User: What surface does this nanobody cover on its target, transmembrane protein 256 homolog?

Target: MAESRQAKLARHGRMFLRIGAVSGFAAVVLGGYGAHVLKTRTGVEHEITTFDSANKYHLIHSLALLAVPHTRKPLLTGSLMTAGIIGFCGTGYYYSMTSDATPVKLMPIGGLLLMAAWLAMAL

Starting nanobody: QVQLQESGGGLVQAGGSLRLSCTTSGFDVSNYAMSWFRQAPGEEREFVGEIRPLDGSTRYADSVKGRFTISRDNAKNTFYLQMNSLKTEDTAVYYCARFNSLRGSADSPEAEDPWGQGTQVTVSS

Modelled complex:
């Protein structure tokens, strides 16, 4: 018997809720690392600032993923949100932890994905 | 392969000026925090200053503030240390390095990888 459209949307919503929960856990762990390890280092204020921004966005959008089951298009919204987290927050963590600014130009792309995810949630 | 090579060292009289160059290859110098360190005989390597990626902001050790200036030429993949009002205490081997925050604090020698081979600066009285 084929899965109904309603059941498929619910399954996609539950998938992104679980992704959001795991991501939120990771965001809390990384916040602890930032507060207790990076904060004690000297000469890395730019890296600490970038890490904190990445961590803030990571936690906020992990929480937003928990709302994906309530959206009209959970696959679209959840996918854009997840890709935006990777593109923006992942890049911010990479720069802040390595001091390698090479991928920083990808952060605006991650930010656009996050904005598109919020718009998708509203429609 | 990542390489750094210092040049421009030499003998100079106290009060004089010297400009050191660090020519880099294998990476884009504008994407990394780049640093100058120095080592006097029998001493550990001492932080001199750094230039940040992106905005190019600089910071310096207190002992050289106002006398030394770091700059970067991204087209040549090179960064510089302009040393003015040199003192005999500035005599050392000067090294350029790339910062790696995974290894620690930016003003710590352990956090710098890779390093150049060094150039001798000798300031005579």
């Amino acid at each position: 018997m084929a899965e109904s459209r309603q059941a498929k949307l619910a399954r996609h919503g539950r998938m992104f809720l679980r992704i959001g929960a795991v991501s939120g856990f990771a965001a809390v762990v990384l916040g602890g690392y930032g507060a207790h390890v990076l904060k004690t280092r000297t000469g890395v204020e730019h890296e600490i600032t970038t890490f904190d921004s990445a961590n803030k966005y990571h936690l906020i959008h992990s929480l937003a993923l928990l709302a994906v089951p309530h959206t009209r298009k959970p696959l679209l919204t959840g996918s854009l949100m997840t890709a935006g987290i990777i593109g923006f927050c992942g890049t911010g963590y990479y720069y802040s932890m390595t001091s390698d600014a090479t991928p920083v130009k990808l952060m605006p792309i991650g930010g656009l994905l996050l904005m598109a995810a919020w718009l998708a949630m509203a429609l | 392969q990542v390489q750094l090579q210092e040049s421009g060292g030499g003998l100079v009289q106290a009060g004089g000026s010297l400009r050191l160059s660090c020519t880099t290859s294998g990476f884009d110098v504008s994407n990394y925090a780049m640093s100058w360190f120095r080592q006097a005989p029998g001493e550990e390597r001492e932080f001199v200053g750094e230039i940040r990626p992106l905005d190019g902001s600089t910071r310096y050790a207190d002992s050289v503030k106002g006398r030394f200036t770091i700059s970067r030429d991204n087209a040549k993949n090179t960064f510089y240390l302009q040393m003015n009002s040199l003192k005999t205490e500035d005599t050392a081997v000067y090294y350029c390095a790339r910062f790696n925050s995974l290894r620690g604090s930016a003003d710590s020698p352990e956090a710098e990888d890779p390093w150049g081979q060094g150039t001798q600066v000798t300031v005579s009285s």

Advisor: It covers two neighbouring target loops, R41 to V44 and S99 to T102, along with the helix ends beside them. CDR1 lies against the second loop, CDR2 reaches the flanking helices, and CDR3 spans both loops. Numbering runs sequentially along each chain, without an antibody scheme. Every structure and binding outcome here is a computer prediction, not a measurement.

User: Each trial builds on the best design so far, the working design. How does R52->N/D55->E compare with the start?

Advisor: It probably underperforms. Binder R52 in CDR2 forms a salt bridge with target E47, while binder D55 only grazes target H46. The variant cannot be placed reliably, but a short, neutral asparagine would presumably give up that charge pairing.

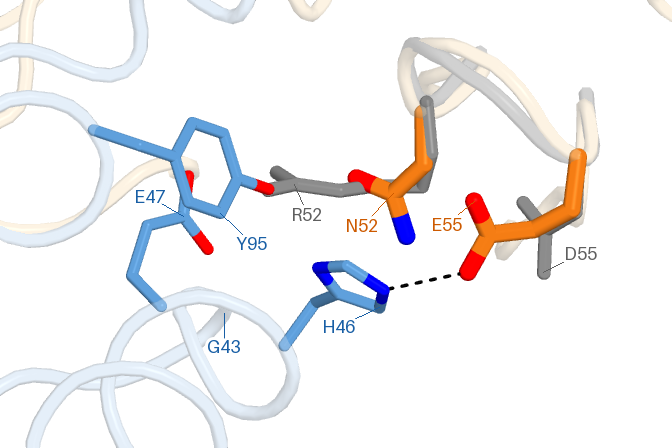
R52->N/D55->E near target G43, H46, E47 and Y95, with old side chains gray, new ones orange and target residues blue. Dashes in these pictures mark polar contacts in a single prediction; the description keeps to bonds found in a majority of the models.

User: R52->S/A106->S: good idea or bad idea for binding?

Advisor: Bad idea; predicted binding drops. This also removes the arginine paired with target E47. In CDR3, A106 shares a backbone hydrogen bond with target T42 and rests against G43. Serine could keep that bond in principle, but the new contacts are uncertain, and neither mutation can be blamed alone.

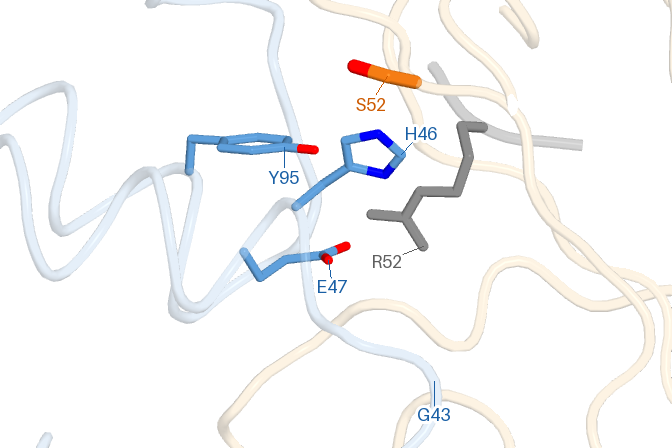
R52->S beside target G43, H46, E47 and Y95.

User: Would L54->N/R59->N hurt how the binder sticks?

Advisor: Yes, it's predicted to hurt. In CDR2, L54 sits against target A101 and V104, and binder R59 leans on target G43. No dependable arrangement emerges for the variant, though polar asparagine seems a poor substitute for leucine on a nonpolar patch.

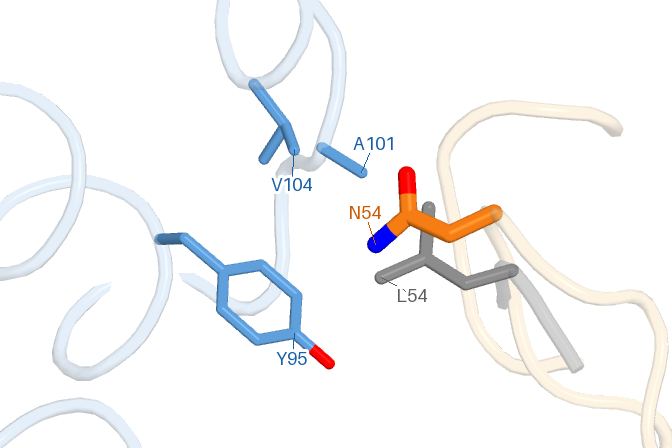
L54->N with target Y95, A101 and V104.

User: Evaluate R52->L/S101->A against the working design.

Advisor: It probably falls short. Binder S101 in CDR3 hydrogen-bonds to the target backbone from S96 to S99 and to the S99 side chain, while its own backbone bonds to target R41. Alanine lacks the hydroxyl, and leucine at 52 cannot form a salt bridge with target E47. Either loss could matter, but the variant's geometry is unresolved.

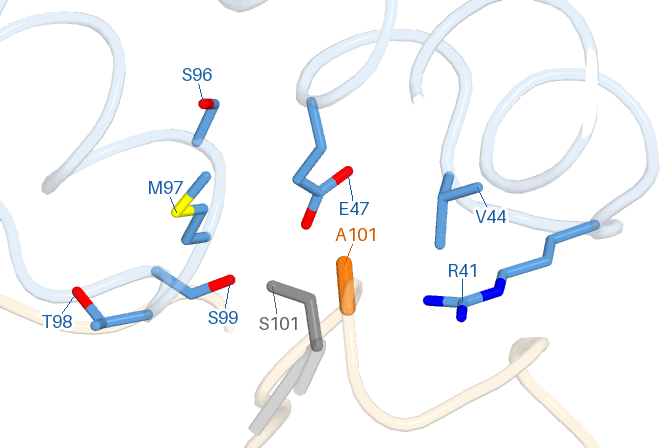
S101->A among target R41, V44, E47 and S96 to S99.

User: Is L54->F/S105->W a good or bad idea?

Advisor: A bad one; binding is expected to fall. Binder L54 meets target A101 and V104, and S105 in CDR3 nestles against target T42, hydrogen-bonding to its backbone. Large aromatic rings may crowd these spots, although there is no trustworthy structure to confirm it.

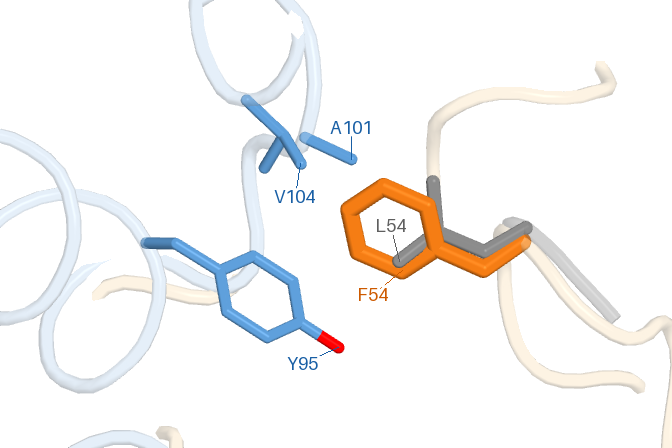
L54->F laid onto the working design's pose, near target Y95, A101 and V104.

User: Would Y32->P hurt binding?

Advisor: Yes, the prediction is weaker binding. Y32 in CDR1 lies against target D100 and hydrogen-bonds to it. Where the variant sits is unclear, but proline has neither the aromatic ring nor the hydroxyl, and it might also bend the loop.

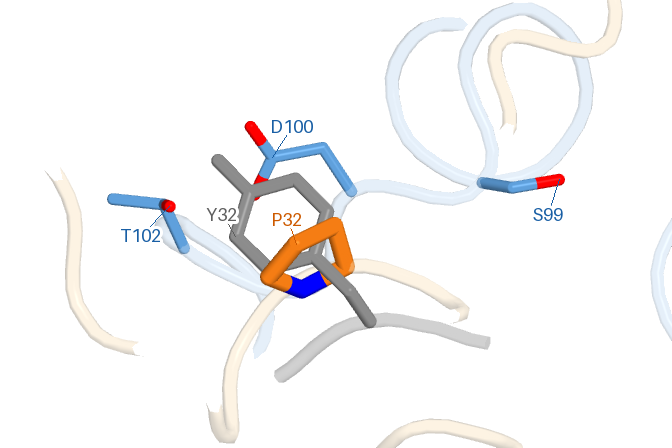
Y32->P next to target S99, D100 and T102.

User: How does N100->R measure up to the working design?

Advisor: It probably does worse. N100 in CDR3 only brushes target T98, and the arginine variant has no settled placement, so the contacts don't explain the result.

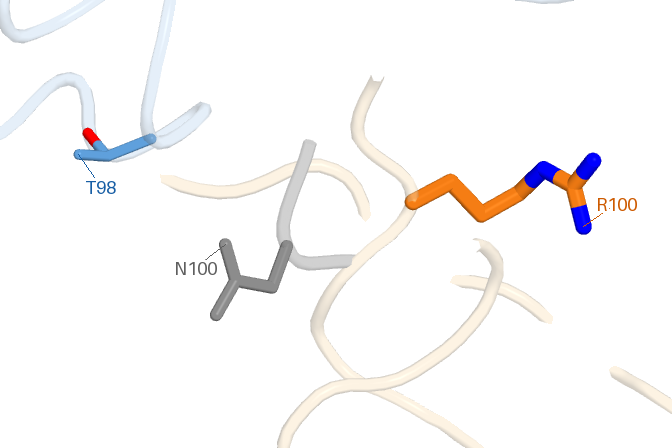
N100->R overlaid on the working design's pose, beside target T98.

User: N31->H/G104->Q: good or bad for binding?

Advisor: Bad; computed binding declines. N31 in CDR1 touches target A101 and T102, with a backbone hydrogen bond to the former and another hydrogen bond to the latter. G104 in CDR3 hardly reaches target R41. Histidine may disturb those bonds, or the loop may need glycine's flexibility; the new structure is too uncertain to tell.

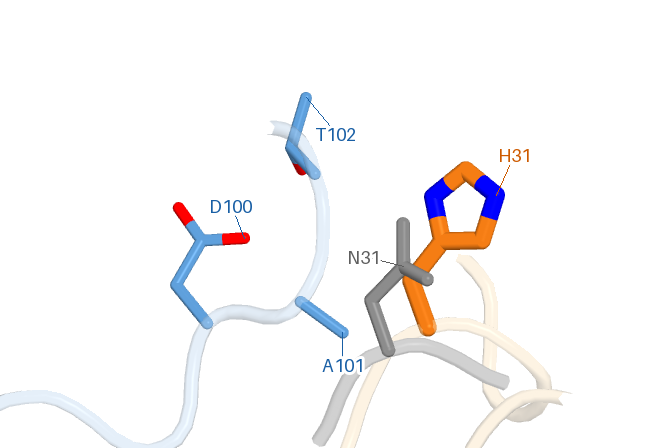
N31->H with target D100, A101 and T102.

User: Would S101->V/L102->A weaken the binder's hold?

Advisor: No, it's predicted to help, actually, and it becomes the working design. Binder V101 gives up serine's side-chain hydrogen bonds but fits against target V44, M97, T98 and S99, with its backbone bonding to R41 and S99. At binder 102, leucine's backbone bond to target M97 and its packing against M97 and T98 give way to faint contact with R41 and M97.

Elsewhere, binder R52 gains a hydrogen bond to target Y95, and binder Y32 replaces F99 against target S99. The space between the target loops plausibly suits a compact nonpolar group, though this trial cannot separate the two mutations.

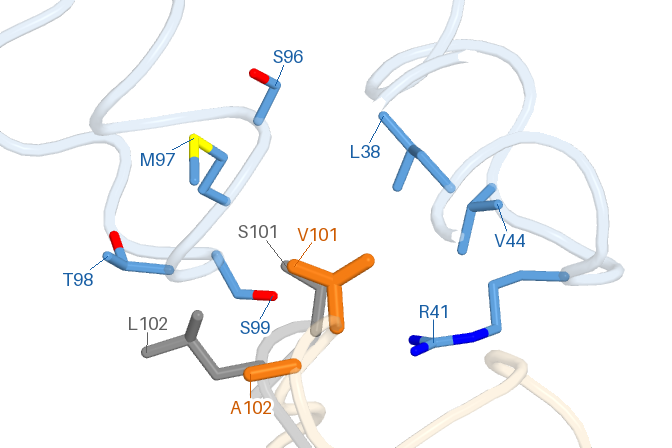
S101->V/L102->A amid target L38, R41, V44 and S96 to S99.

User: Evaluate Y32->N/A102->L against that design.

Advisor: It probably underperforms. Binder Y32 contacts target S99 and D100 and hydrogen-bonds to D100, whereas the shorter asparagine scarcely reaches either. Leucine at 102 regains contact with target M97, as binder F99 does with target S99. However, binder N31 loses its hydrogen bond to target T102, and binder V101 loses its hold on target S99. Loosening along this target loop may outweigh the recovered packing.

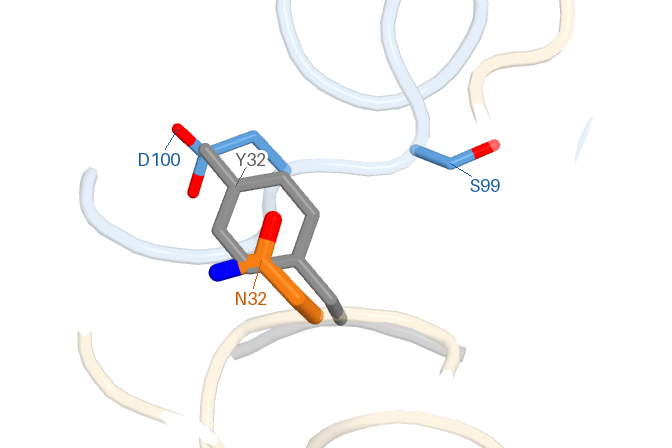
Y32->N beside target S99 and D100.

User: E112->Q: good idea or bad idea?

Advisor: Good idea; predicted affinity rises, and the mutation is carried forward. Neither glutamate nor glutamine at this CDR3 position has lasting contact with the target. Binder F99 gains a backbone hydrogen bond to target S99, while binder V101 loses touch with target V44. Removing a negative charge may act through loop shape or electrostatics, but direct contacts don't account for the gain.

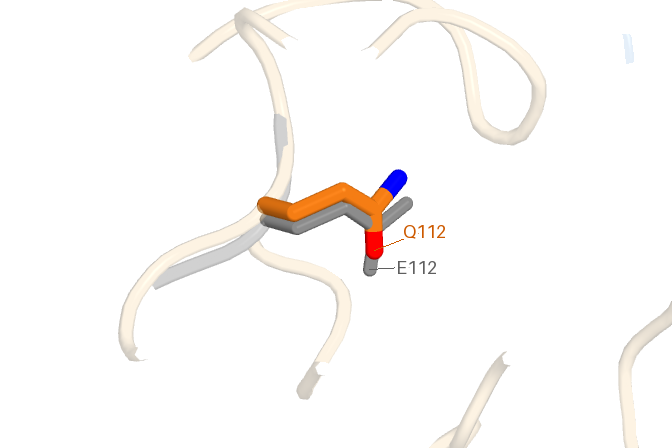
E112->Q, with no target residue close enough to draw.

User: Would F99->L/V101->A hurt?

Advisor: Yes, it's expected to weaken binding. Binder F99 touches target V44 and bonds through its backbone to target S99; leucine merely rests against S99. Alanine at binder 101 keeps the bond to target R41 and adds a backbone bond with T98, but no longer engages M97 or S99. Although binder R59 picks up contact with target G43, the smaller side chains probably leave the space between the loops underfilled.

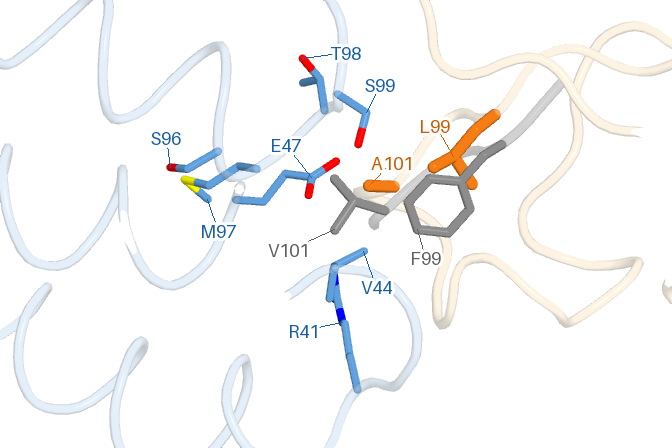
F99->L/V101->A among target R41, V44, E47 and S96 to S99.

User: How does V101->R/D107->A compare with the working design?

Advisor: It probably underperforms by a wide margin. Binder V101 is tucked against target M97, T98 and S99, and D107 in CDR3 hydrogen-bonds to target T42. The variant finds no convincing position. A long, charged arginine may not fit where valine does, and alanine lacks aspartate's hydrogen-bonding carboxylate.

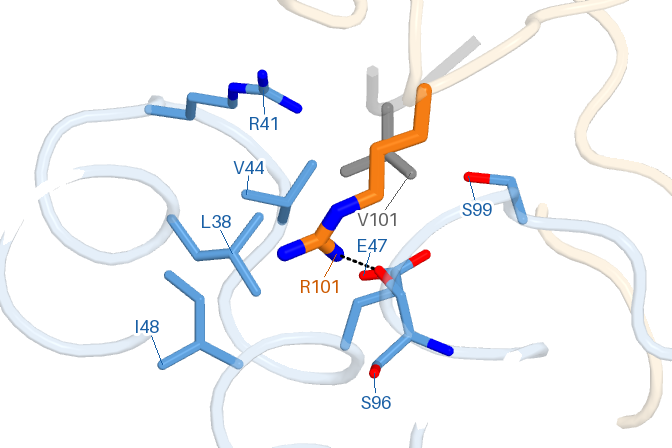
V101->R with target L38, R41, V44, E47, I48, S96 and S99.

User: Is A33->P/A111->G good or bad for binding?

Advisor: Good; modelled affinity rises, and both mutations join the working design. A33 in CDR1 has no persistent target contact, but proline there settles against target S99. Binder V101 regains target V44, while binder Y32 and F99 let go of target S99. Position 111 in CDR3 makes no stable contact before or after. Proline may add a snug, rigid surface, though an indirect contribution from glycine is also possible.

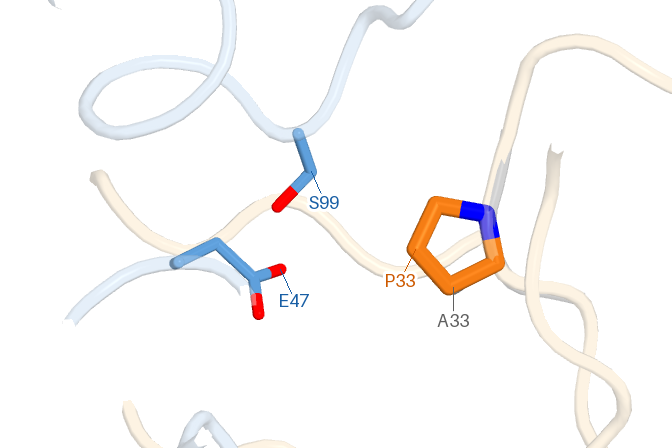
A33->P near target E47 and S99.

User: Would F99->R hurt how it sticks?

Advisor: Yes, it's predicted to hurt badly. Phenylalanine lies against target V44; arginine instead hydrogen-bonds to the backbone of target G43 and forms a salt bridge with E47. Meanwhile, binder R52 loses both its own bridge to E47 and its bond to target Y95. New contacts from binder Y32, P53 and A102 do not compensate. The arginines appear to compete for one partner, so the new salt bridge costs an existing one as well as nonpolar packing.

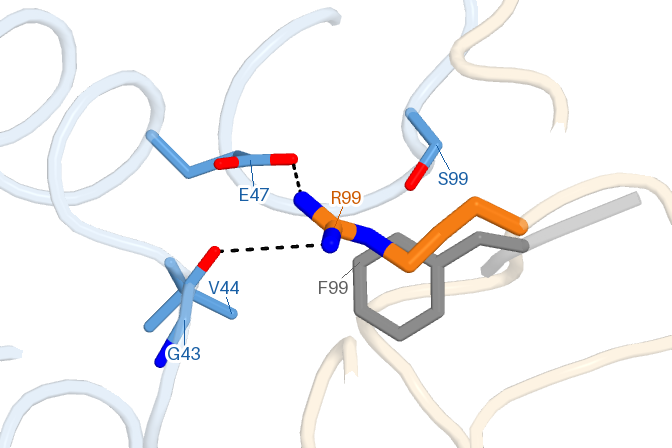
F99->R beside target G43, V44, E47 and S99.

User: Evaluate P53->K/G104->E against the working design.

Advisor: It probably does far worse. P53 in CDR2 rests on target A101, and binder G104 just skims target R41. Glutamate might look like a partner for that arginine, but no reliable structure supports the pairing. Proline and glycine both shape backbones, so replacing them may distort the binding loops.

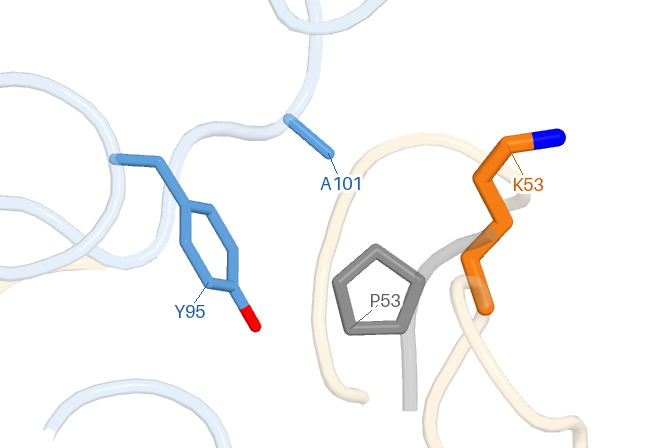
P53->K with target Y95 and A101.

User: Which design comes out best, and what does this target want from a binder?

Advisor: The best carries A33->P/S101->V/L102->A/A111->G/E112->Q. It is predicted to bind far better than the start, with a confidently modelled interface.

Final sequence: QVQLQESGGGLVQAGGSLRLSCTTSGFDVSNYPMSWFRQAPGEEREFVGEIRPLDGSTRYADSVKGRFTISRDNAKNTFYLQMNSLKTEDTAVYYCARFNVARGSADSPEGQDPWGQGTQVTVSS

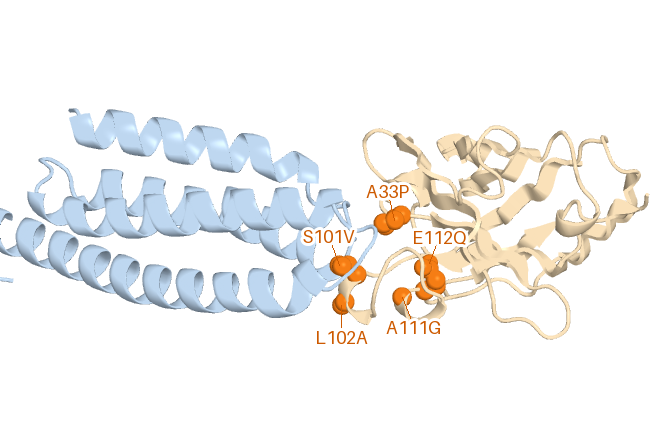
The whole final complex, with the target pale blue, the binder pale orange and side chains that differ from the start as orange spheres.

The predictions favor a nonpolar centre surrounded by polar contacts. At the centre, compact binder V101 meets target V44, E47, M97 and T98, with aromatic binder F99 also against V44 and a small alanine at 102. CDR2 does best with positively charged R52, paired with target E47 and bonded to Y95, and with nonpolar P53 and L54 over the target's A101 and V104 patch.

At the edges, the predictions favor hydrogen-bonding side chains: binder N31 for target T102, binder Y32 for target D100, and binder S105 and D107 for target T42, which also bonds to the backbone of binder A106. Binder P33 adds packing against target S99, and neutral Q112 seems to help indirectly.

They argue against a second arginine competing for target E47, proline at binder 32 and arginine at 100. Less certainly, because these mutations come in pairs, they also disfavor removing R52, making L54 polar or aromatic, shrinking or charging V101, and replacing P53 or G104.